The starting design is an antibody Fv modelled against a DUF86 domain-containing protein from Methanomicrobiales, where it sits across a largely helical, acidic surface.

Target: MKRDSVFIEHILHEIGYIEEKCQQKTLDDLYSDVDLQHIVSRALEIIGEASRNVSMAIKDRYPDIPWKEMIGVRDRIIHSYFSINWVIVWDIVTNELFTLKNQLEDVLSEIEE

Starting design: VH: QVQLVQSGAEVKKPGASVKVSCKASGYNIAKRTLNWMRQAPGQGLEWMGWIKQKFGRITYADKFQGRVTFTLDTSISTAYMELSRLRSDDTAVYYCARSSVVTQSLDYWGQGTLVTVSS VL: DVVMTQSPLSLPVTLGQPASISCRSSQSLLMLIVKEQLHWYLQKPGQSPQLLIYLVSNRYSGVPDRFSGSGSGTDFTLKISRVEAEDVGVYYCMQIRHRPPTFGQGTKLEIK

Predicted starting complex, target first:
């Protein structure tokens, strides 16, 4: 039986990785650094996939977590045919991942009993 | 019946340190985020930081960085906030409060601990 | 730090009349993925704060339905449809979107 805690741990790991790589960076750095672009976009895709695999039981228990939005994060960052909107990506990285991390940490602590 | 019970009022001189305790009952103190706030007399609330014991993470508000230390003793379900090099403008009621799961709102608060710093 | 500005700071109200408290953020609390992190607390005289409203508009358990919250972005409002004697105290808004979390300066509600 695959535990929902494993998928939540994967999400938290990817958030931590993004935070580490973006520390002391700017939006201009994201525009100009192809390796950073690759790291951040891949990590967001992993977050989306791990979020899809979390059970409906957990999602129903914690409806205030934005599960649907996390699953669809790839669609939210794509501007046009395979074009990524780095302004949107930067907003997620700098303003929303901190909140999401805190929410998921609390869930993980509660379900790991 | 979640409850947070804090230590009693303290009077300190400038330059001293104070250590306020916050004992939790009705839940596992190590599994939820615990916040510390203060409220100077006649003033509003100020966030001092939080401790996430499960993840080994402590965050201090920049204003208090270097002067405040949060610790947690899970064996007696008690958190501690220690503030050093006290000044008269540290006179305040200090609160611990638990974060609600997901919303990060502060759903349970301790009764507060008055710390008076006077020369 | 994000400044949360409440108005009015003092709110004398006649029993049974409505009350409205504004909370304005110096930066937008609007979020693309996560729900807006704006909460309201009441500190009754001589007591510690208690949670009233979480995530802009949700009443905490046991909070009467005469309390409602609304708003988005930078402008948020707490409304009390009919003020009762037990509603006396200081009301605080709090944001957690931006680090560090910050509170408004408080609105003291008093009965005329």
């Amino acid at each position: 039986m695959k535990r929902d805690s494993v998928f939540i741990e994967h999400i938290l790991h990817e958030i931590g990785y993004i935070e580490e790589k973006c520390q002391q960076k700017t939006l201009d750095d994201l525009y100009s650094d192809v390796d950073l672009q690759h790291i951040v976009s891949r990590a967001l895709e992993i977050i989306g996939e791990a979020s899809r695999n979390v059970s409906m039981a957990i999602k129903d228990r914690y409806p205030d977590i934005p599960w649907k939005e996390m699953i669809g994060v790839r669609d939210r960052i794509i501007h046009s045919y395979f074009s990524i909107n780095w302004v949107i990506v930067w907003d997620i990285v700098t303003n929303e991942l901190f909140t999401l991390k805190n929410q998921l940490e609390d869930v993980l602590s509660e379900i790991e009993e | 019946q979640v409850q947070l019970v804090q230590s009693g009022a303290e009077v300190k001189k400038p330059g001293a340190s104070v250590k306020v305790s916050c004992k939790a009952s009705g839940y596992n103190i190590a599994k939820r985020t615990l916040n510390w706030m203060r409220q100077a007399p006649g003033q509003g609330l100020e966030w001092m930081g939080w401790i996430k014991q499960k993840f080994g993470r402590i965050t201090y508000a920049d204003k208090f960085q270097g002067r405040v230390t949060f610790t947690l003793d899970t064996s007696i379900s008690t958190a501690y906030m220690e503030l050093s090099r006290l000044r008269s403008d540290d006179t305040a009621v200090y609160y611990c409060a638990r974060s609600s799961v997901v919303t990060q709102s502060l759903d349970y608060w301790g009764q507060g601990t008055l710390v008076t710093v006077s020369s | 730090d994000v400044v949360m500005t409440q108005s009015p700071l003092s709110l004398p109200v006649t029993l049974g009349q409505p009350a409205s408290i504004s909370c304005r953020s110096s930066q937008s609390l609007l979020m693309l993925i996560v729900k807006e992190q704006l909460h309201w607390y009441l500190q009754k005289p001589g007591q510690s704060p208690q949670l009233l409203i979480y995530l802009v508009s949700n009443r905490y358990s046991g909070v009467p339905d005469r309390f409602s919250g609304s708003g988005s972005g930078t402008d948020f409002t707490l409304k009390i449809s009919r003020v009762e004697a037990e509603d006396v105290g200081v009301y605080y808004c709090m944001q957690i979107r931006h680090r560090p979390p910050t509170f408004g300066q408080g609105t003291k509600l008093e009965i005329k």

Every structure and effect on binding here is computed by a structure prediction model, and none is measured. Numbering is sequential along each chain. Binder residues carry VH or VL, and residues without a prefix belong to the target.

VH K52, VH K54 and VH R57 form salt bridges with E105 or E112, while CDR-H3 lies against Y62, I65 and D106. CDR-L1 gathers around E96, hydrogen bonding through its backbone, and CDR-L3 reaches D91, N95 and F98. Each variant is compared with the parent sequence, the best design up to that point.

## Variant 1

VH K52 bonds to N102 and E105, and VL R99 rests against F98. What happens with VH K52R and VL R99L?

Predicted affinity rises sharply, and both substitutions enter the parent sequence. VH R52 pairs with both E105 and D106 and hydrogen bonds to the N102 backbone, while VL L99 stays against F98. Arginine's broad charged group may suit the two acids, and leucine the aromatic ring, but their contributions are not separated here.

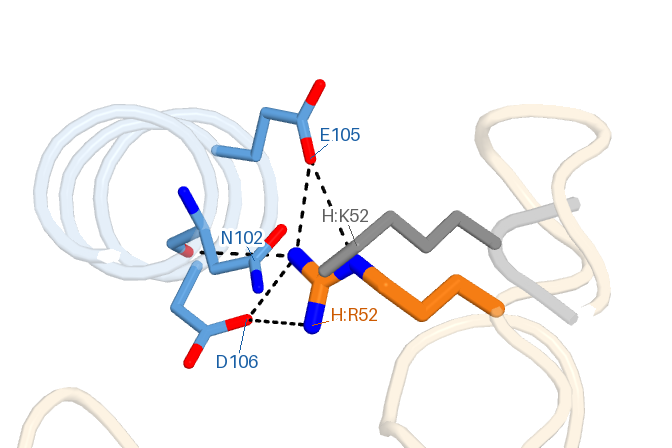
VH K52R beside N102, E105 and D106, with the old side chain gray, the new one orange and target residues blue. Throughout, dashed lines are the polar contacts of just the one model drawn; the discussion ignores those that don't recur across predictions.

## Variant 2

VH V102 lies against D64, I65 and Q103, and VL V34 contacts E96 and T99. How do VH V102K and VL V34I fare?

The variant ranks far lower. The model cannot place it reliably, so contacts offer no explanation.

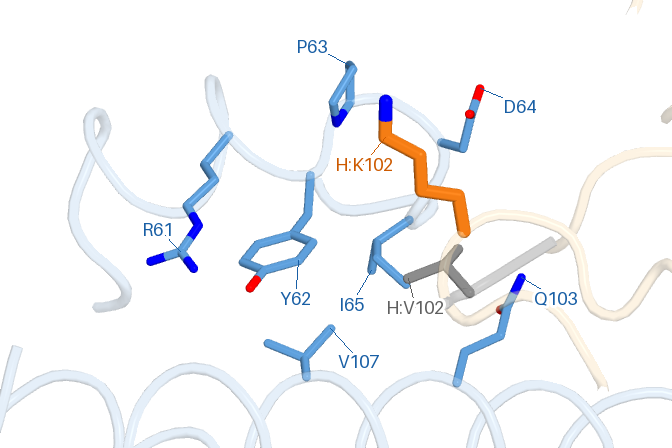
VH V102K near D64, I65 and Q103.

## Variant 3

What if VH V102D replaces that same valine beside D64, while VH K31W replaces a lysine paired with E113?

Predicted affinity falls steeply. VH W31 touches S109 and E113 without the salt bridge. VH D102 hydrogen bonds to the D64 backbone but sits close to that residue's negative charge. Repulsion, the lost ion pair or both could be responsible.

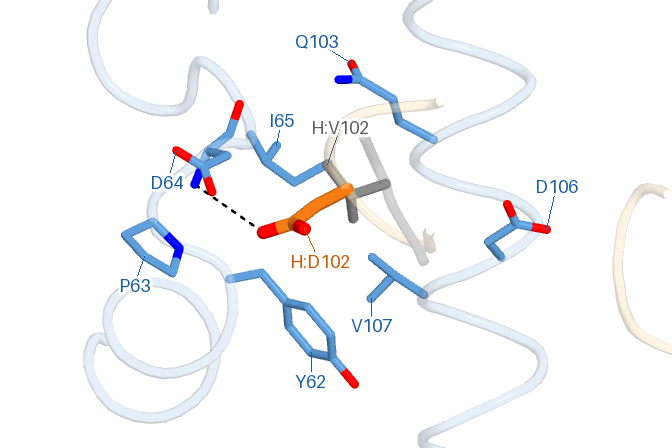
VH V102D near Y62, D64 and I65.

## Variant 4

VL M31 leans on E96. What does VL M31N do?

It is predicted to improve binding and is carried forward. The asparagine still touches E96, while VL V34 gains contact with L100 and VL Q37 hydrogen bonds to T99. A shorter, polar side chain may let the loop settle more comfortably.

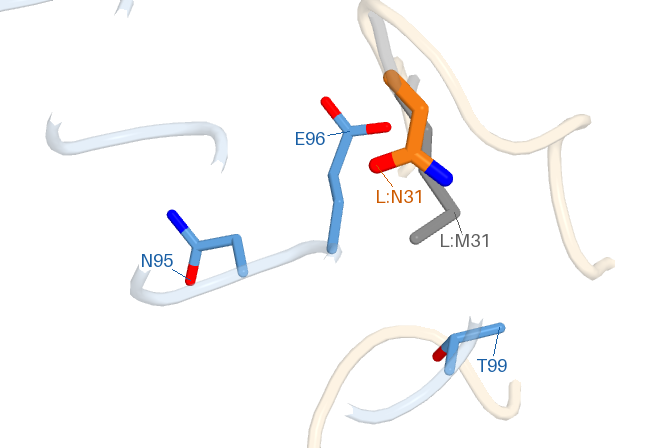
VL M31N with N95, E96 and T99.

## Variant 5

VL L99 sits against the ring of F98. How does VL L99K compare?

The variant ranks lower. Lysine still reaches F98, but VH R52 loses its contacts with N102. An uncharged, hydrophobic side chain seems the better partner for this ring, consistent with variant 1.

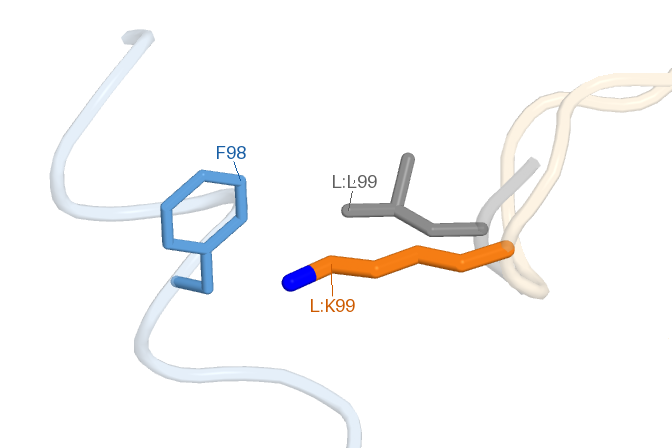
VL L99K beside F98.

## Variant 6

VL V34 touches E96, T99 and L100, and VL R97 pairs with D91. What follows from VL V34R and VL R97Y?

Predicted affinity is much lower, and no dependable binding arrangement emerges. Tyrosine cannot preserve the salt bridge, and arginine may crowd the valine's site, though both explanations are conjecture.

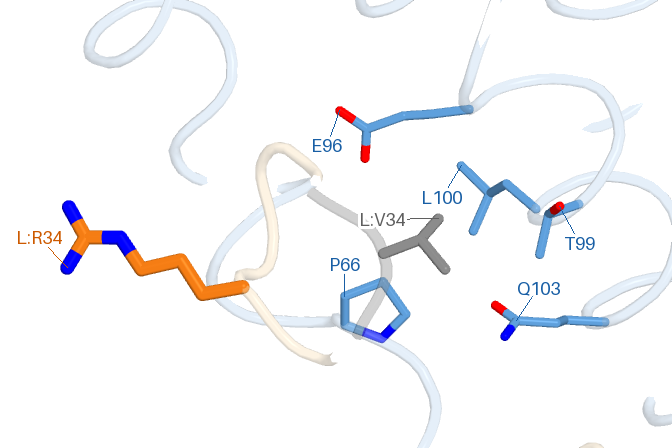
VL V34R, overlaid on the parent's pose, near E96, T99 and L100.

## Variant 7

VH R52 engages N102, E105 and D106, VH V101 touches E110, and VL N31 touches E96. What is the effect of VH R52K, VH V101M and VL N31K?

Together they are predicted to impair binding severely. VH M101 spreads over Y62, D106, V107 and E110, and VL K31 remains against E96. However, VH K52 only grazes N102, and VL R97 loses D91. The missing salt bridges probably outweigh any added packing.

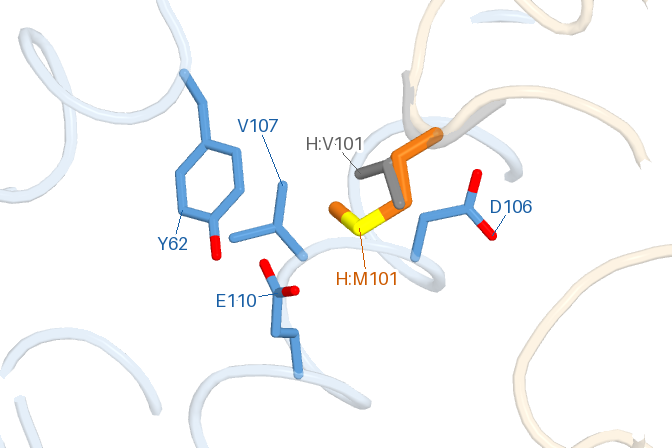
VH V101M among Y62, D106, V107 and E110.

## Variant 8

VH R52 pairs with E105 and D106, and VL R97 with D91. Where do VH R52D and VL R97H leave the design?

It ranks far lower than the parent sequence. VH D52 puts a negative charge beside D106, and VL H97 merely brushes N95 and T99. Losing charge complementarity at both sites is the likely cause.

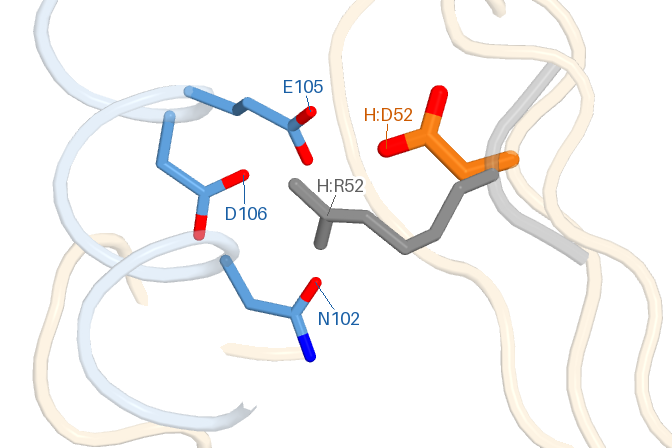
VH R52D near N102, E105 and D106.

## Variant 9

VH K54 touches S109 and forms a salt bridge with E112. What does VH K54H change?

Predicted affinity is about the same, and the parent sequence keeps lysine. Histidine makes little contact with either residue, which suggests that this salt bridge contributes little.

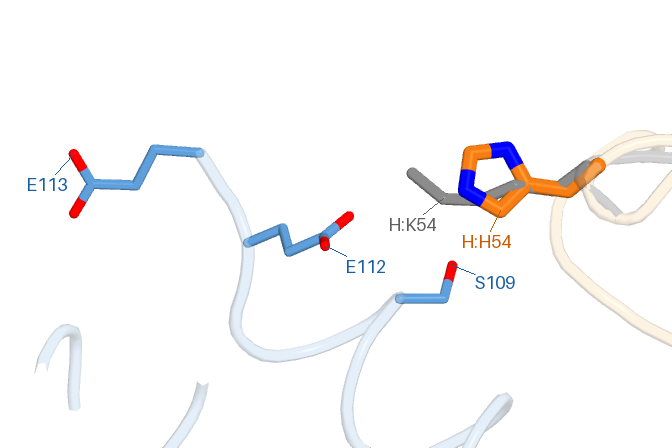
VH K54H near S109, E112 and E113.

## Variant 10

VH R57 bonds to N102 and E105 while lying close to the positively charged K101. How does VH R57Y fare?

Predicted affinity decreases greatly. Tyrosine hydrogen bonds to E105, but the salt bridge is gone, and both this position and VH R52 lose hold of N102. The arginine's network appears to be worth more than any relief from repulsion by K101.

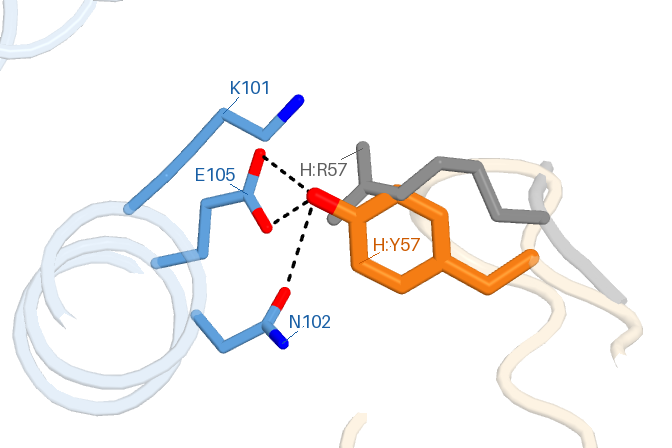
VH R57Y with K101, N102 and E105.

## Variant 11

VH F55 rests on E105, and VL I33 nestles among P66, E69, I92 and E96. What comes of VH F55N with VL I33E?

The pair ranks much lower, and its placement on the target is uncertain. Glutamate plausibly clashes with a site made of hydrophobic and acidic residues, but losing the phenylalanine could also matter.

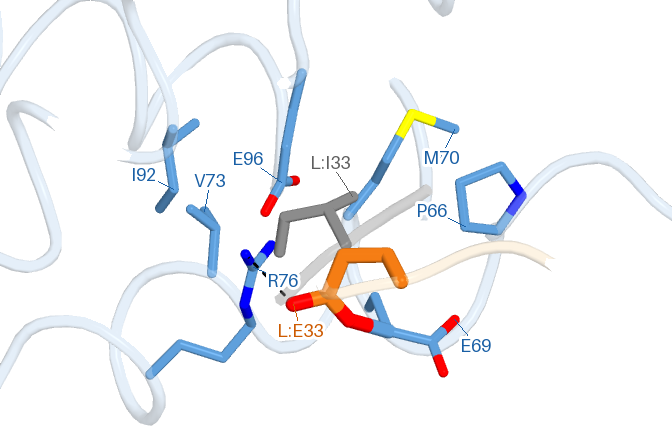
VL I33E near P66, E69, I92 and E96.

## Variant 12

VH R52 bridges E105 and D106, VL N31 touches E96, and VL L32 lies against I88 and I92. What do VH R52K, VL N31G and VL L32A do together?

Predicted affinity falls. VH K52 keeps N102 and E105 but misses D106, VL G31 hardly reaches E96, and VL A32 loses I88. Each smaller residue gives up something, so the cost may be shared.

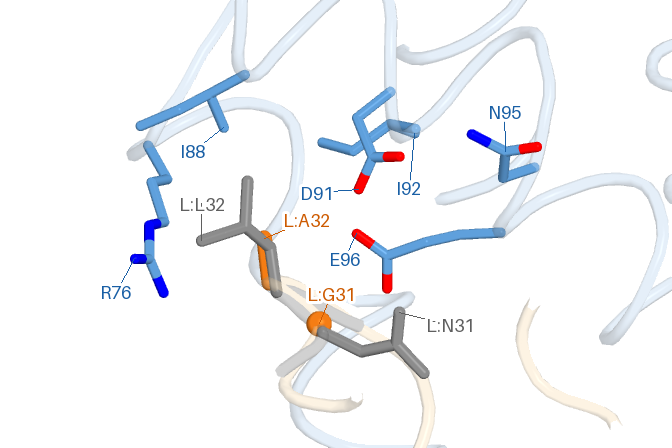
VL L32A and VL N31G near I88, I92 and E96.

## Variant 13

VL L32 contacts I88 and I92, whereas VH S100 only skims D106 and VL I96 only skims F98. How does the combination of VH S100A, VL L32V and VL I96T compare?

Predicted affinity increases, and all three join the parent sequence. VL V32 keeps I88 and I92 and adds R76, while VH A100 and VL T96 scarcely meet the target. Valine may fit this patch better, although the other two could act through loop shape.

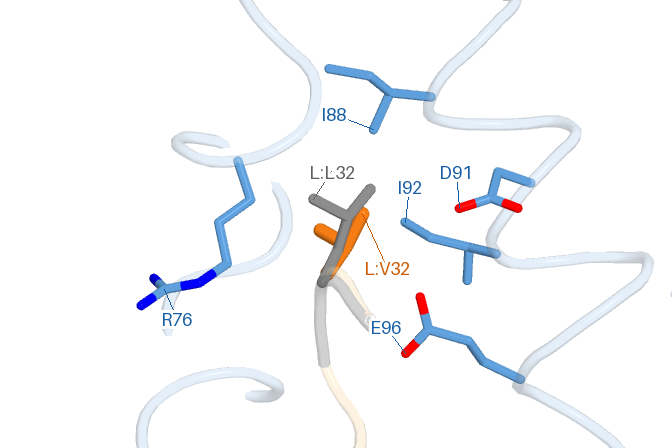
VL L32V with R76, I88 and I92.

## Variant 14

VL N31 sits against E96. What happens with VL N31R alone?

The variant ranks far lower. Arginine touches N95 and E96 but forms no salt bridge. The contacts do not explain so large a drop, though a poor fit for long side chains would agree with the methionine and lysine results here.

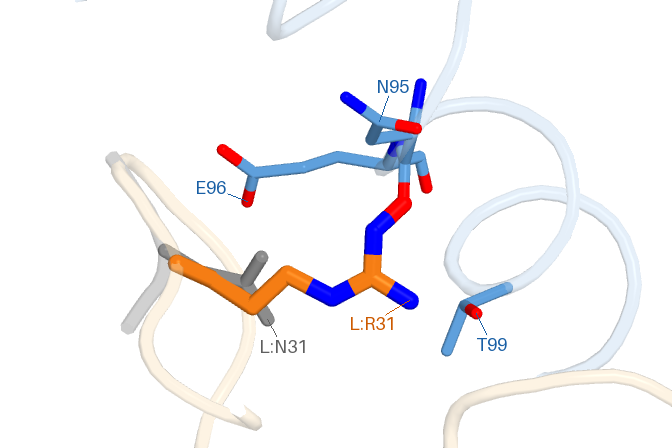
VL N31R near N95, E96 and T99.

## Variant 15

VL P101 has no consistent contact with the target. What does VL P101Y do?

The ranking is essentially unchanged, and proline stays. Tyrosine only brushes F98 and N102, and VH R52 loses some contact with N102. The added ring apparently brings no net benefit.

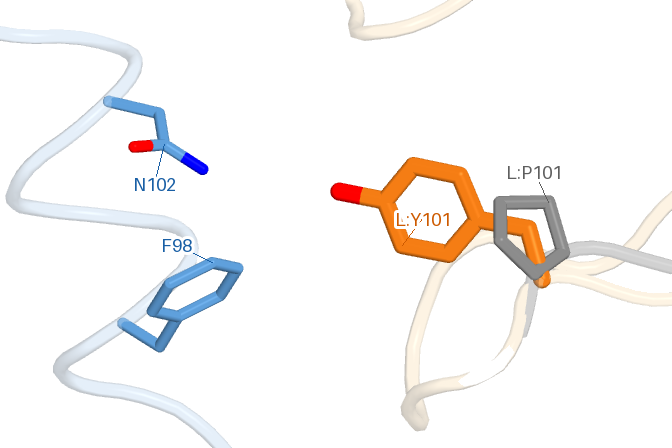
VL P101Y near F98 and N102.

## Variant 16

VH V102 touches D64, I65 and Q103, and its backbone hydrogen bonds to Q103 and D106. How does VH V102A fare?

Predicted affinity holds about level, so valine remains. Alanine loses D64, and VL K35 loses its salt bridge there, but I65, Q103 and both backbone bonds are retained. The backbone may therefore matter more than valine's bulk.

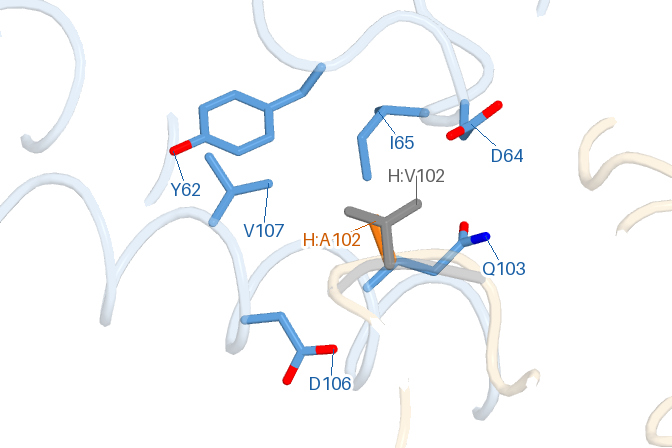
VH V102A with D64, I65, Q103 and D106.

## What the predictions favor

The best design overall is variant 13, which ranks far higher than the start and has a confidently predicted interface. It carries VH K52R, VH S100A, VL M31N, VL L32V, VL I96T and VL R99L.

Final design: VH: QVQLVQSGAEVKKPGASVKVSCKASGYNIAKRTLNWMRQAPGQGLEWMGWIRQKFGRITYADKFQGRVTFTLDTSISTAYMELSRLRSDDTAVYYCARSAVVTQSLDYWGQGTLVTVSS VL: DVVMTQSPLSLPVTLGQPASISCRSSQSLLNVIVKEQLHWYLQKPGQSPQLLIYLVSNRYSGVPDRFSGSGSGTDFTLKISRVEAEDVGVYYCMQTRHLPPTFGQGTKLEIK

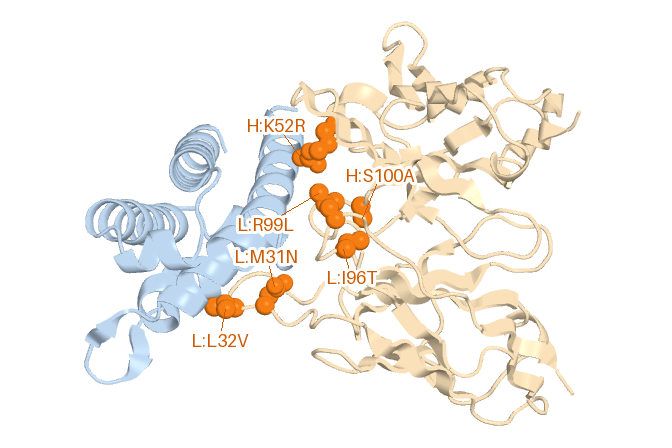
The final complex, with the target pale blue, the binder pale orange and side chains that differ from the start as orange spheres.

On VH, the predictions favor arginines at positions 52 and 57, facing N102, E105 and D106. The evidence is most direct for VH R57, since VH R52 changes only alongside other residues. VH 102 appears to suit a small, neutral side chain that preserves its backbone bonds, while VH 54 tolerates losing its salt bridge.

On VL, they favor a CDR-L1 backbone bonded to E96, with a compact, polar asparagine at VL 31 and branched hydrophobic residues at VL 32 to 34, facing I88, I92, P66 and T99. Leucine suits VL 99 against F98. Keeping VL R97 opposite D91 also looks favorable, though this and the preferences at VL 32 to 34 rest on combined substitutions.

The predictions argue against long basic residues at VL 31, lysine at VL 99 and tyrosine at VH 57. Less directly, they disfavor either charge at VH 102 and acids at VH 52 or VL 33. On this acidic surface, positive charge is expected to help only where it can form well-placed salt bridges.